User: What chemical problem does this site on a SprT-like family protein from unclassified Prevotella pose for a 64-residue minibinder?

Target sequence: MNKITKEDIRVRYKEYNQLYFGNQLKYCKFSVQKMSWCEGMYTYKKEKDGIIEGRIWLTNDIDWTEETLREVIIHEMIHHYVKTIDRKWGGLFGHGRLFRRQCKRLKRDYGLTIRIHSRLPRINNK

Starting binder: MKILINKKGKVKVKDDKEKVIIKKKKYYTKIKVGKATIIINKYDKEIEIINANLDDIKFEFIEE

Co-folded model of the target and the binder:
Amino acid sequence: MNKITKEDIRVRYKEYNQLYFGNQLKYCKFSVQKMSWCEGMYTYKKEKDGIIEGRIWLTNDIDWTEETLREVIIHEMIHHYVKTIDRKWGGLFGHGRLFRRQCKRLKRDYGLTIRIHSRLPRINNK
Amino acid sequence: MKILINKKGKVKVKDDKEKVIIKKKKYYTKIKVGKATIIINKYDKEIEIINANLDDIKFEFIEE
């Protein structure tokens, strides 16, 4: 599955929110764009009233499997959780203690392994 | 504004109207454009946006 769309992310975000996050995650926006820098990324904006507007981005130049798609989407969902639910910063390290706590919970409760760093093979888009 | 990021995480910023200030640190790059501040965490692939709308920012990912 290498021609993912925003809808592909949105559907899985809704499913994983229910299955793995107790449906706690707030509204999130989605984008797909060729990204040489990363496979997925998380951007967020702080509003004046303290509300966080988050966006999950996935690259479209990877041959996504259902497993890699789930892992990377959940990885970005953990960023969203830390920023919007925990609302605590352990500094400028997005993969710090609060992120790792969620990784541990997902492994313990669901057998999911969410990697902090991974590099997936890129493909040529035709 | 336009933010260009290469595969190594090097950042260039273009804006027609405002002065651009770029401060590079080991784990993040801080960009000031007008009232806006953008913090790009290179290790975590996470971007914070302050006093700007995400829809007004174009990210371009370049191969070089």

Advisor: The binder has to satisfy an exposed strand's backbone, cover greasy side chains and accommodate nearby positive charges. Its strand from K45 to I49 pairs with the target's Y42, Y44 and K46. On one side lie the target's W37 and M41; on the other, its H79, K83 and H95. All structures and binding outcomes here are computed, with no experimental measurement behind them. Each design makes swaps in the working design, the best binder so far, and replaces it only by doing better.

User: Do I5D and K45Q help or hurt?

Advisor: They hurt badly in the prediction. The binder's I5 rests on target W37, and its K45 lies against target W37, C38 and M41. With the swaps, no reliable bound structure emerges. Putting a charge against tryptophan is plausibly costly, but neither swap is tested alone.

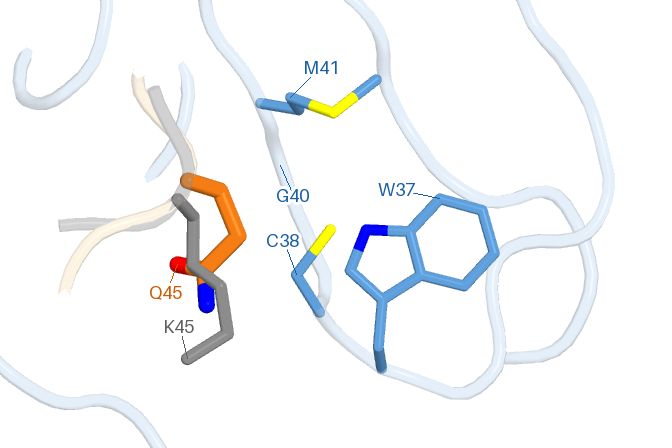
K45Q near target W37, C38 and M41, with the old side chain gray, the new one orange and target residues blue. Each close-up shows one of several predicted models, with close polar atoms joined by dashes; the discussion ignores those that don't recur across predictions.

User: Does binding rise after E60M and E63R?

Advisor: No, predicted binding stays about flat, and the working design stands. Binder position 60 only grazes target Q33 either way. Binder E63 forms a salt bridge with target K34, whereas arginine finds no lasting partner, which suggests that this bridge is dispensable here.

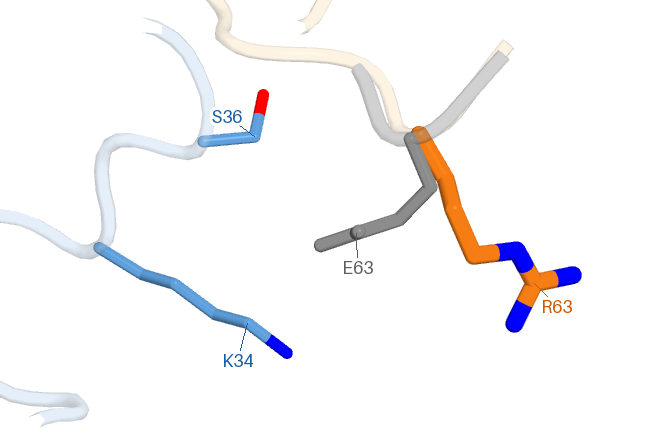
E63R beside target K34 and S36.

User: Where does a design with Y43K and E48P stand?

Advisor: Far behind the working design, with no convincing complex predicted. Binder Y43 merely brushes target H95 and H117, but binder E48 hydrogen-bonds to target Y44, packs against it and pairs with target K46. Proline loses that polar chemistry and fits poorly within a strand, making it the likelier culprit.

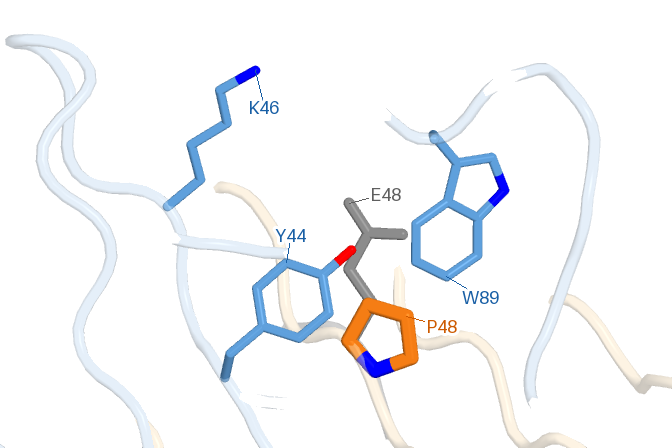
E48P near target Y44, K46 and W89.

User: Do E46D and I47T weaken or strengthen binding?

Advisor: They weaken predicted binding sharply. Binder E46 lies against target Y42 and Y44 and reaches H79 and K83. Binder I47 covers target M41 and T43 while its backbone pairs with the target strand. The variant has no dependable docked structure, perhaps because aspartate has less reach and threonine offers less hydrophobic surface.

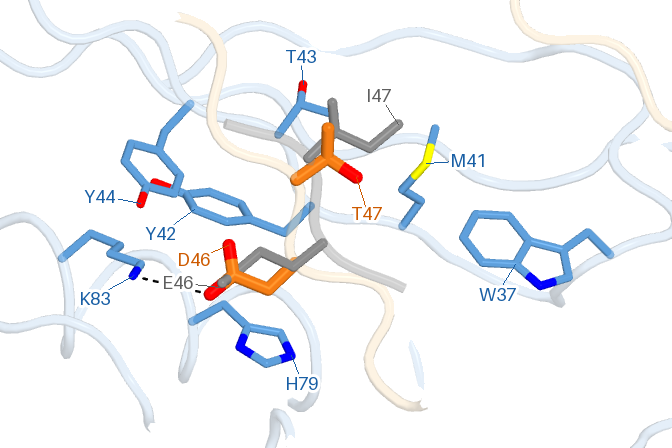
I47T and E46D among target M41, Y42, T43, Y44, H79 and K83.

User: Do I5G and E60L help or hurt?

Advisor: They are predicted to hurt a great deal. Glycine leaves binder position 5 hardly touching target W37, and leucine at 60 skims target Q33 just as glutamate does. Binder D44 also loses its hydrogen bonds to the target backbone, and E46 its bond to target H79. Since methionine at 60 seems tolerated, glycine is the stronger suspect: it removes packing and may loosen its strand.

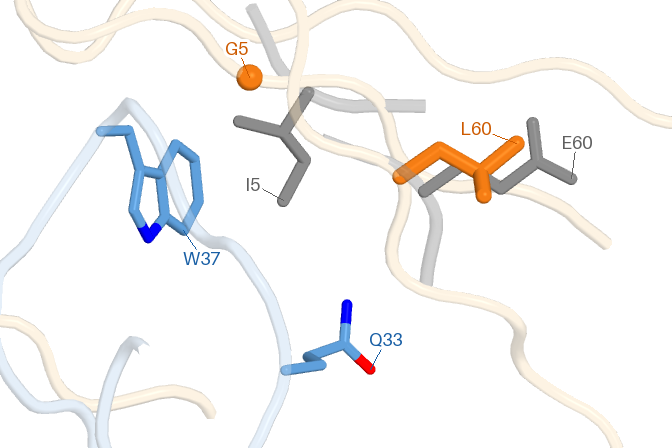
I5G and E60L with target W37 and Q33.

User: Does binding rise after I5V and E46R?

Advisor: No, it falls steeply in the model. Valine keeps the contact with target W37. Arginine at binder position 46 leans on target Y42 and H79, but loses glutamate's hydrogen bond to H79 and salt bridge to K83. Reversing the charge near that lysine probably does more harm than trimming position 5.

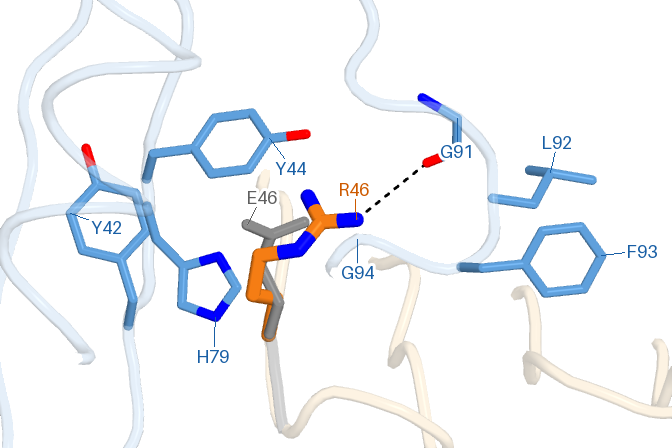
E46R near target Y42, Y44 and H79.

User: Where do E48Y and F61Y leave the binder?

Advisor: Behind the working design in predicted binding. Tyrosine at binder position 48 still packs on target Y44 but gives up the hydrogen bond to it and the salt bridge to target K46. Binder F61 nestles among target Q33, M35, W37 and M41; tyrosine retains only W37 of these and hydrogen-bonds to target K34. Its hydroxyl may suit that greasy patch poorly, though either swap could be responsible.

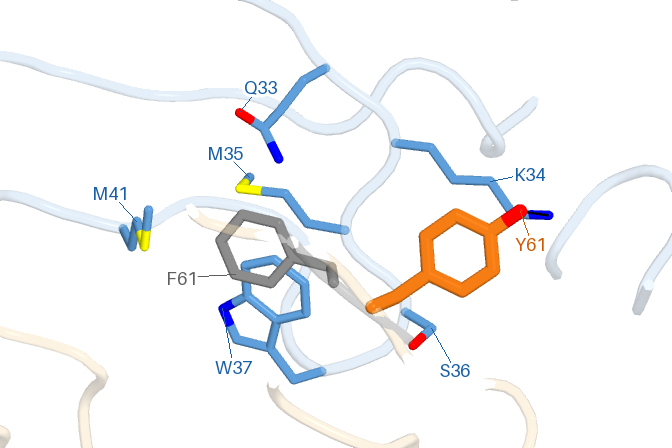
F61Y among target Q33, K34, M35, W37 and M41.

User: Do I40W and Y43L weaken or strengthen binding?

Advisor: They weaken it, by prediction. Tryptophan at binder position 40 adds target M41 to the existing W37 contact, and position 43 stays peripheral. However, binder K45 loses its backbone hydrogen bond to target Y42. The larger ring may gain surface at the expense of strand pairing.

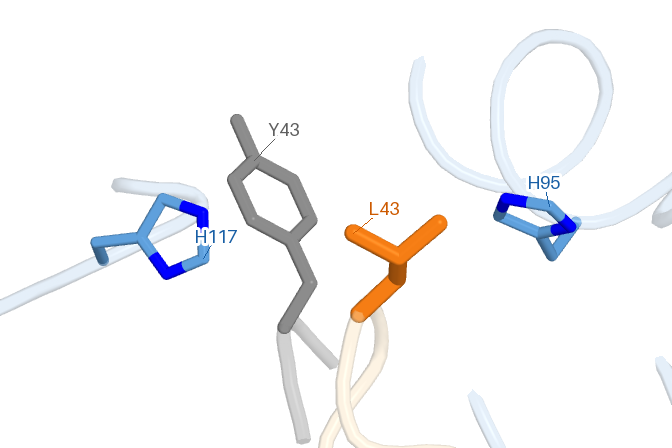
Y43L near target H95 and H117.

User: Do K7P and L54N help or hurt?

Advisor: Neither; predicted binding is about the same, so the swaps are not kept. Proline in the binder's loop touches target S36 as lysine does. Asparagine at 54 exchanges leucine's packing on target R55 and W57 for a hydrogen bond to target T43, apparently a fair trade.

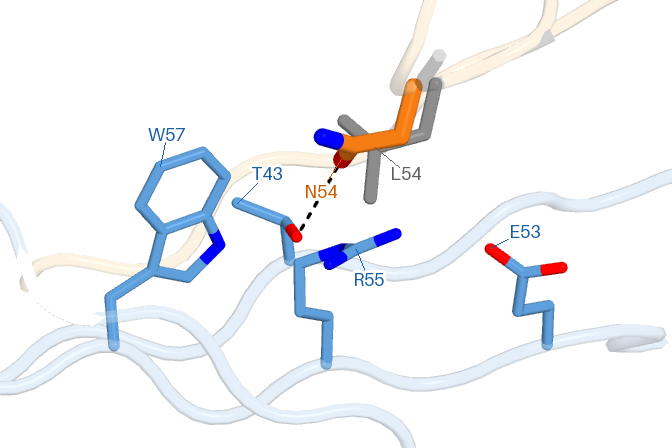
L54N near target T43, R55 and W57.

User: Does binding rise after I47L and A52D?

Advisor: No, the model shows a large fall. Leucine at binder position 47 keeps target M41 and picks up W37, but loses T43 and the backbone bonds to Y42 and Y44. Position 52 scarcely meets the target either way. Binder E46 also ends up near the like charge of target E76. Isoleucine, branched close to the backbone, may hold the strand in place better than leucine.

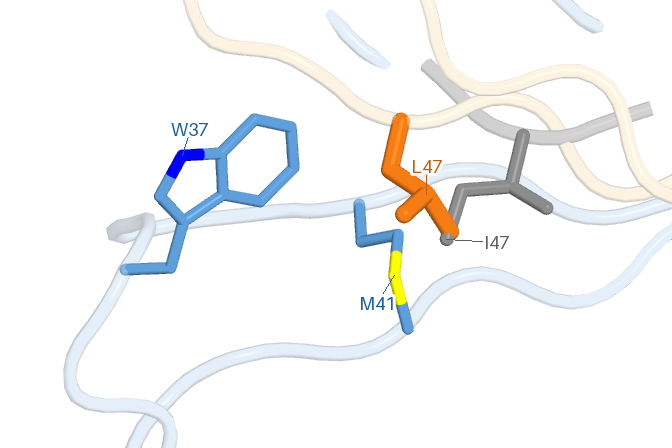
I47L near target W37 and M41, with the old binder laid onto the new pose.

User: Where does the design with K45H and N53E stand?

Advisor: Ahead in predicted binding, and it becomes the working design. Histidine at binder position 45 preserves lysine's packing on target W37, C38 and M41 and its backbone bond to Y42, while adding a hydrogen bond to the W37 backbone. Binder E53 turns a hydrogen bond with target K45 into a salt bridge, despite sitting near the target's own E47 and E53. Binder L54 also moves from target R55 and W57 toward Y44, K45 and E53. Both swaps could contribute.

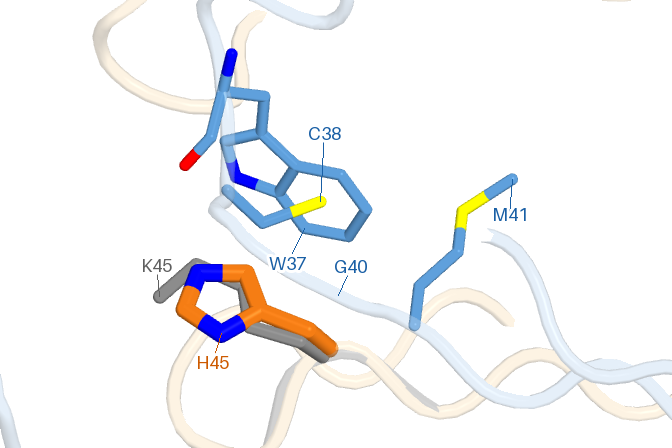
K45H against target W37, C38, G40 and M41.

User: Do D55M and F61M weaken or strengthen binding?

Advisor: They weaken it greatly in the prediction. Binder D55 forms salt bridges with target K29 and R55, and binder F61 fills the patch around target M35, W37 and M41. The methionines offer neither a charge nor a rigid ring, which may be why no trustworthy complex appears.

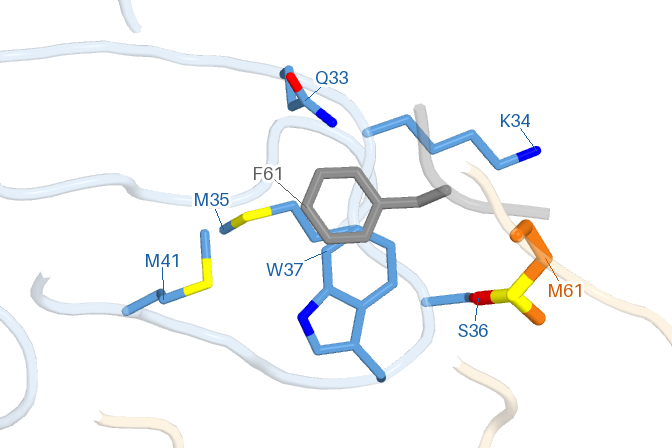
F61M near target Q33, M35, W37 and M41.

User: Do K8L and I47M help or hurt?

Advisor: They hurt, according to the model. Binder position 8 remains marginal beside target W37. Methionine at 47 keeps isoleucine's contacts and adds W37, while binder L54 loses its packing on target Y44, K45 and E53. The local contacts do not explain the drop, though methionine is another replacement lacking isoleucine's stiff hydrophobic branch.

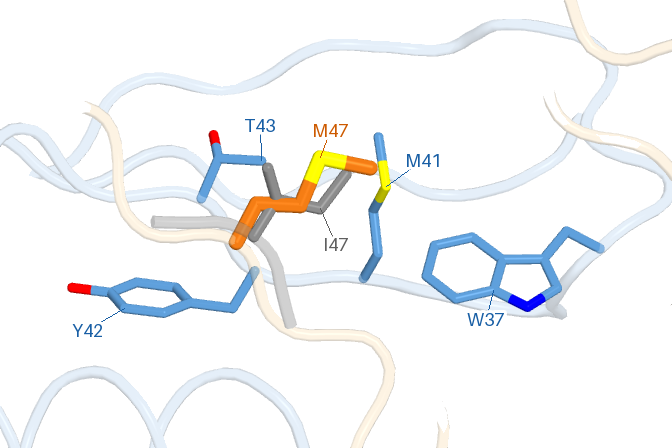
I47M among target W37, M41, Y42 and T43.

User: Does binding rise after I49V and F61W?

Advisor: No, it is predicted to fall a long way. Valine at binder position 49 keeps the backbone bond to target Y44 but no longer reaches target K45. Tryptophan at 61 retains phenylalanine's partners and adds target W57, yet binder H45 and F59 both lose target M41. The bigger ring may be crowding its neighbors.

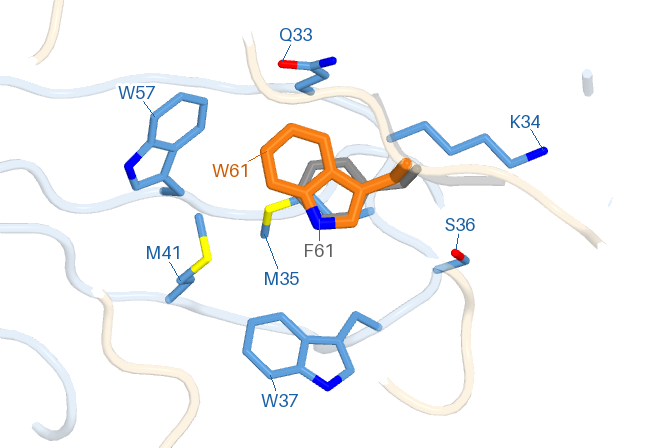
F61W among target Q33, M35, W37, M41 and W57.

User: Where do D44K and H45A place the binder?

Advisor: Behind the working design, as modelled. Lysine at binder position 44 stays against target F93, G94 and H95 but lacks aspartate's hydrogen bonds to the G94 backbone and H95. Alanine at 45 keeps the packing and strand pairing but loses the bond to target W37's backbone. The missing hydrogen bonds are a plausible cause.

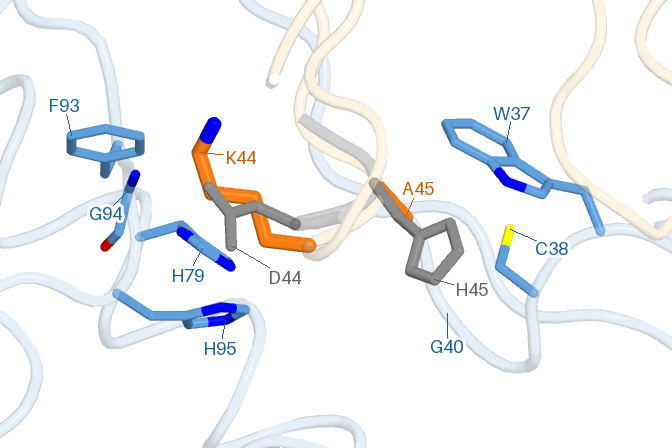
H45A and D44K near target W37, C38, F93, G94 and H95.

User: Do L4F and L54Q weaken or strengthen binding?

Advisor: They strengthen predicted binding, and both enter the working design. At binder position 54, leucine's packing on target Y44, K45, E53 and G54 gives way to glutamine's hydrogen bonds with target T43 and the E53 backbone. Asparagine reaches T43 too, without an overall gain, so glutamine's extra reach may matter. Binder position 4 has no persistent target contact, though an effect through the fold remains possible.

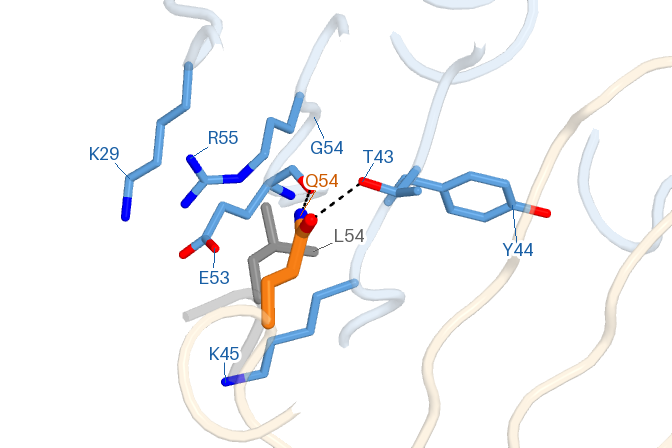
L54Q near target T43, Y44, K45 and E53.

User: Do E46D and E63K help or hurt?

Advisor: They hurt predicted binding. Aspartate at binder position 46 keeps the salt bridge to target K83 but loses target Y44 and H79. Lysine at 63 drops the bridge to target K34. Since losing that bridge with arginine seems harmless, the shorter acid at 46 probably accounts for the decline.

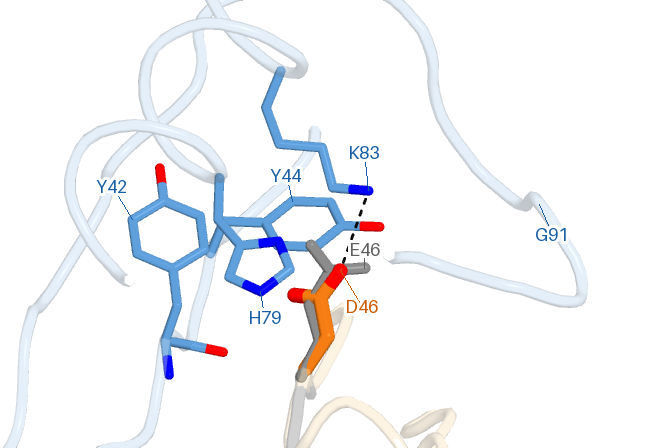
E46D near target Y44, H79 and K83.

User: Does binding rise after H45E and Q54H?

Advisor: No, it drops heavily in the prediction. Glutamate at binder position 45 loses the packing around target W37 and the backbone pairing with Y42, leaving only glancing contacts. Histidine at 54 keeps the hydrogen bond to target T43 and packs on Y44, K45 and R55, but loses the bond to target E53's backbone. An acid may be unwelcome in the largely nonpolar spot that H45 occupies.

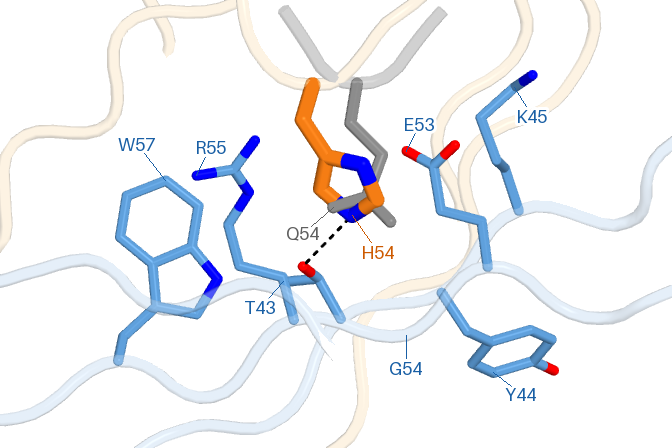
Q54H near target T43, Y44, K45, E53 and R55.

User: Which design comes out best overall?

Advisor: The one carrying L4F, K45H, N53E and L54Q, which has a confidently modelled interface and better predicted binding than the start.

Final binder: MKIFINKKGKVKVKDDKEKVIIKKKKYYTKIKVGKATIIINKYDHEIEIINAEQDDIKFEFIEE

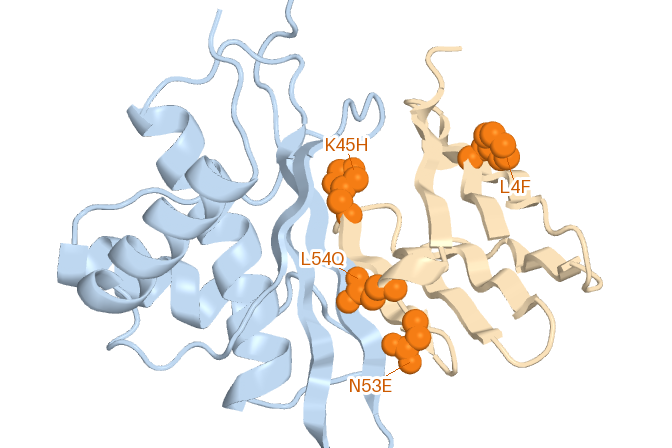
The final complex, with the target pale blue, the binder pale orange and the side chains that differ from the start as orange spheres.

User: What does this target want from a binder?

Advisor: The predictions favor a strand at binder positions 45 to 49, paired with target Y42, Y44 and K46. Along it, they favor histidine at 45 for packing and hydrogen bonding, glutamate at 46 to reach target H79 and K83, isoleucine at 47 and 49, and glutamate at 48 against target Y44.

Around target W37 and M41, they favor fitted hydrophobic side chains: binder I5, I40, F59 and F61. In the binder's loops, they favor D44 toward target H95, E53 toward target K45, Q54 toward target T43 and D55 toward target R55. Binder positions 7, 60 and 63 look more forgiving.

Because the swaps come in pairs, each preference is an inference. The patterns to avoid are proline in the pairing strand, glycine or acid at 5, acid at 45, a shortened or reversed charge at 46, and extra bulk that disturbs the strand or its neighbors' packing.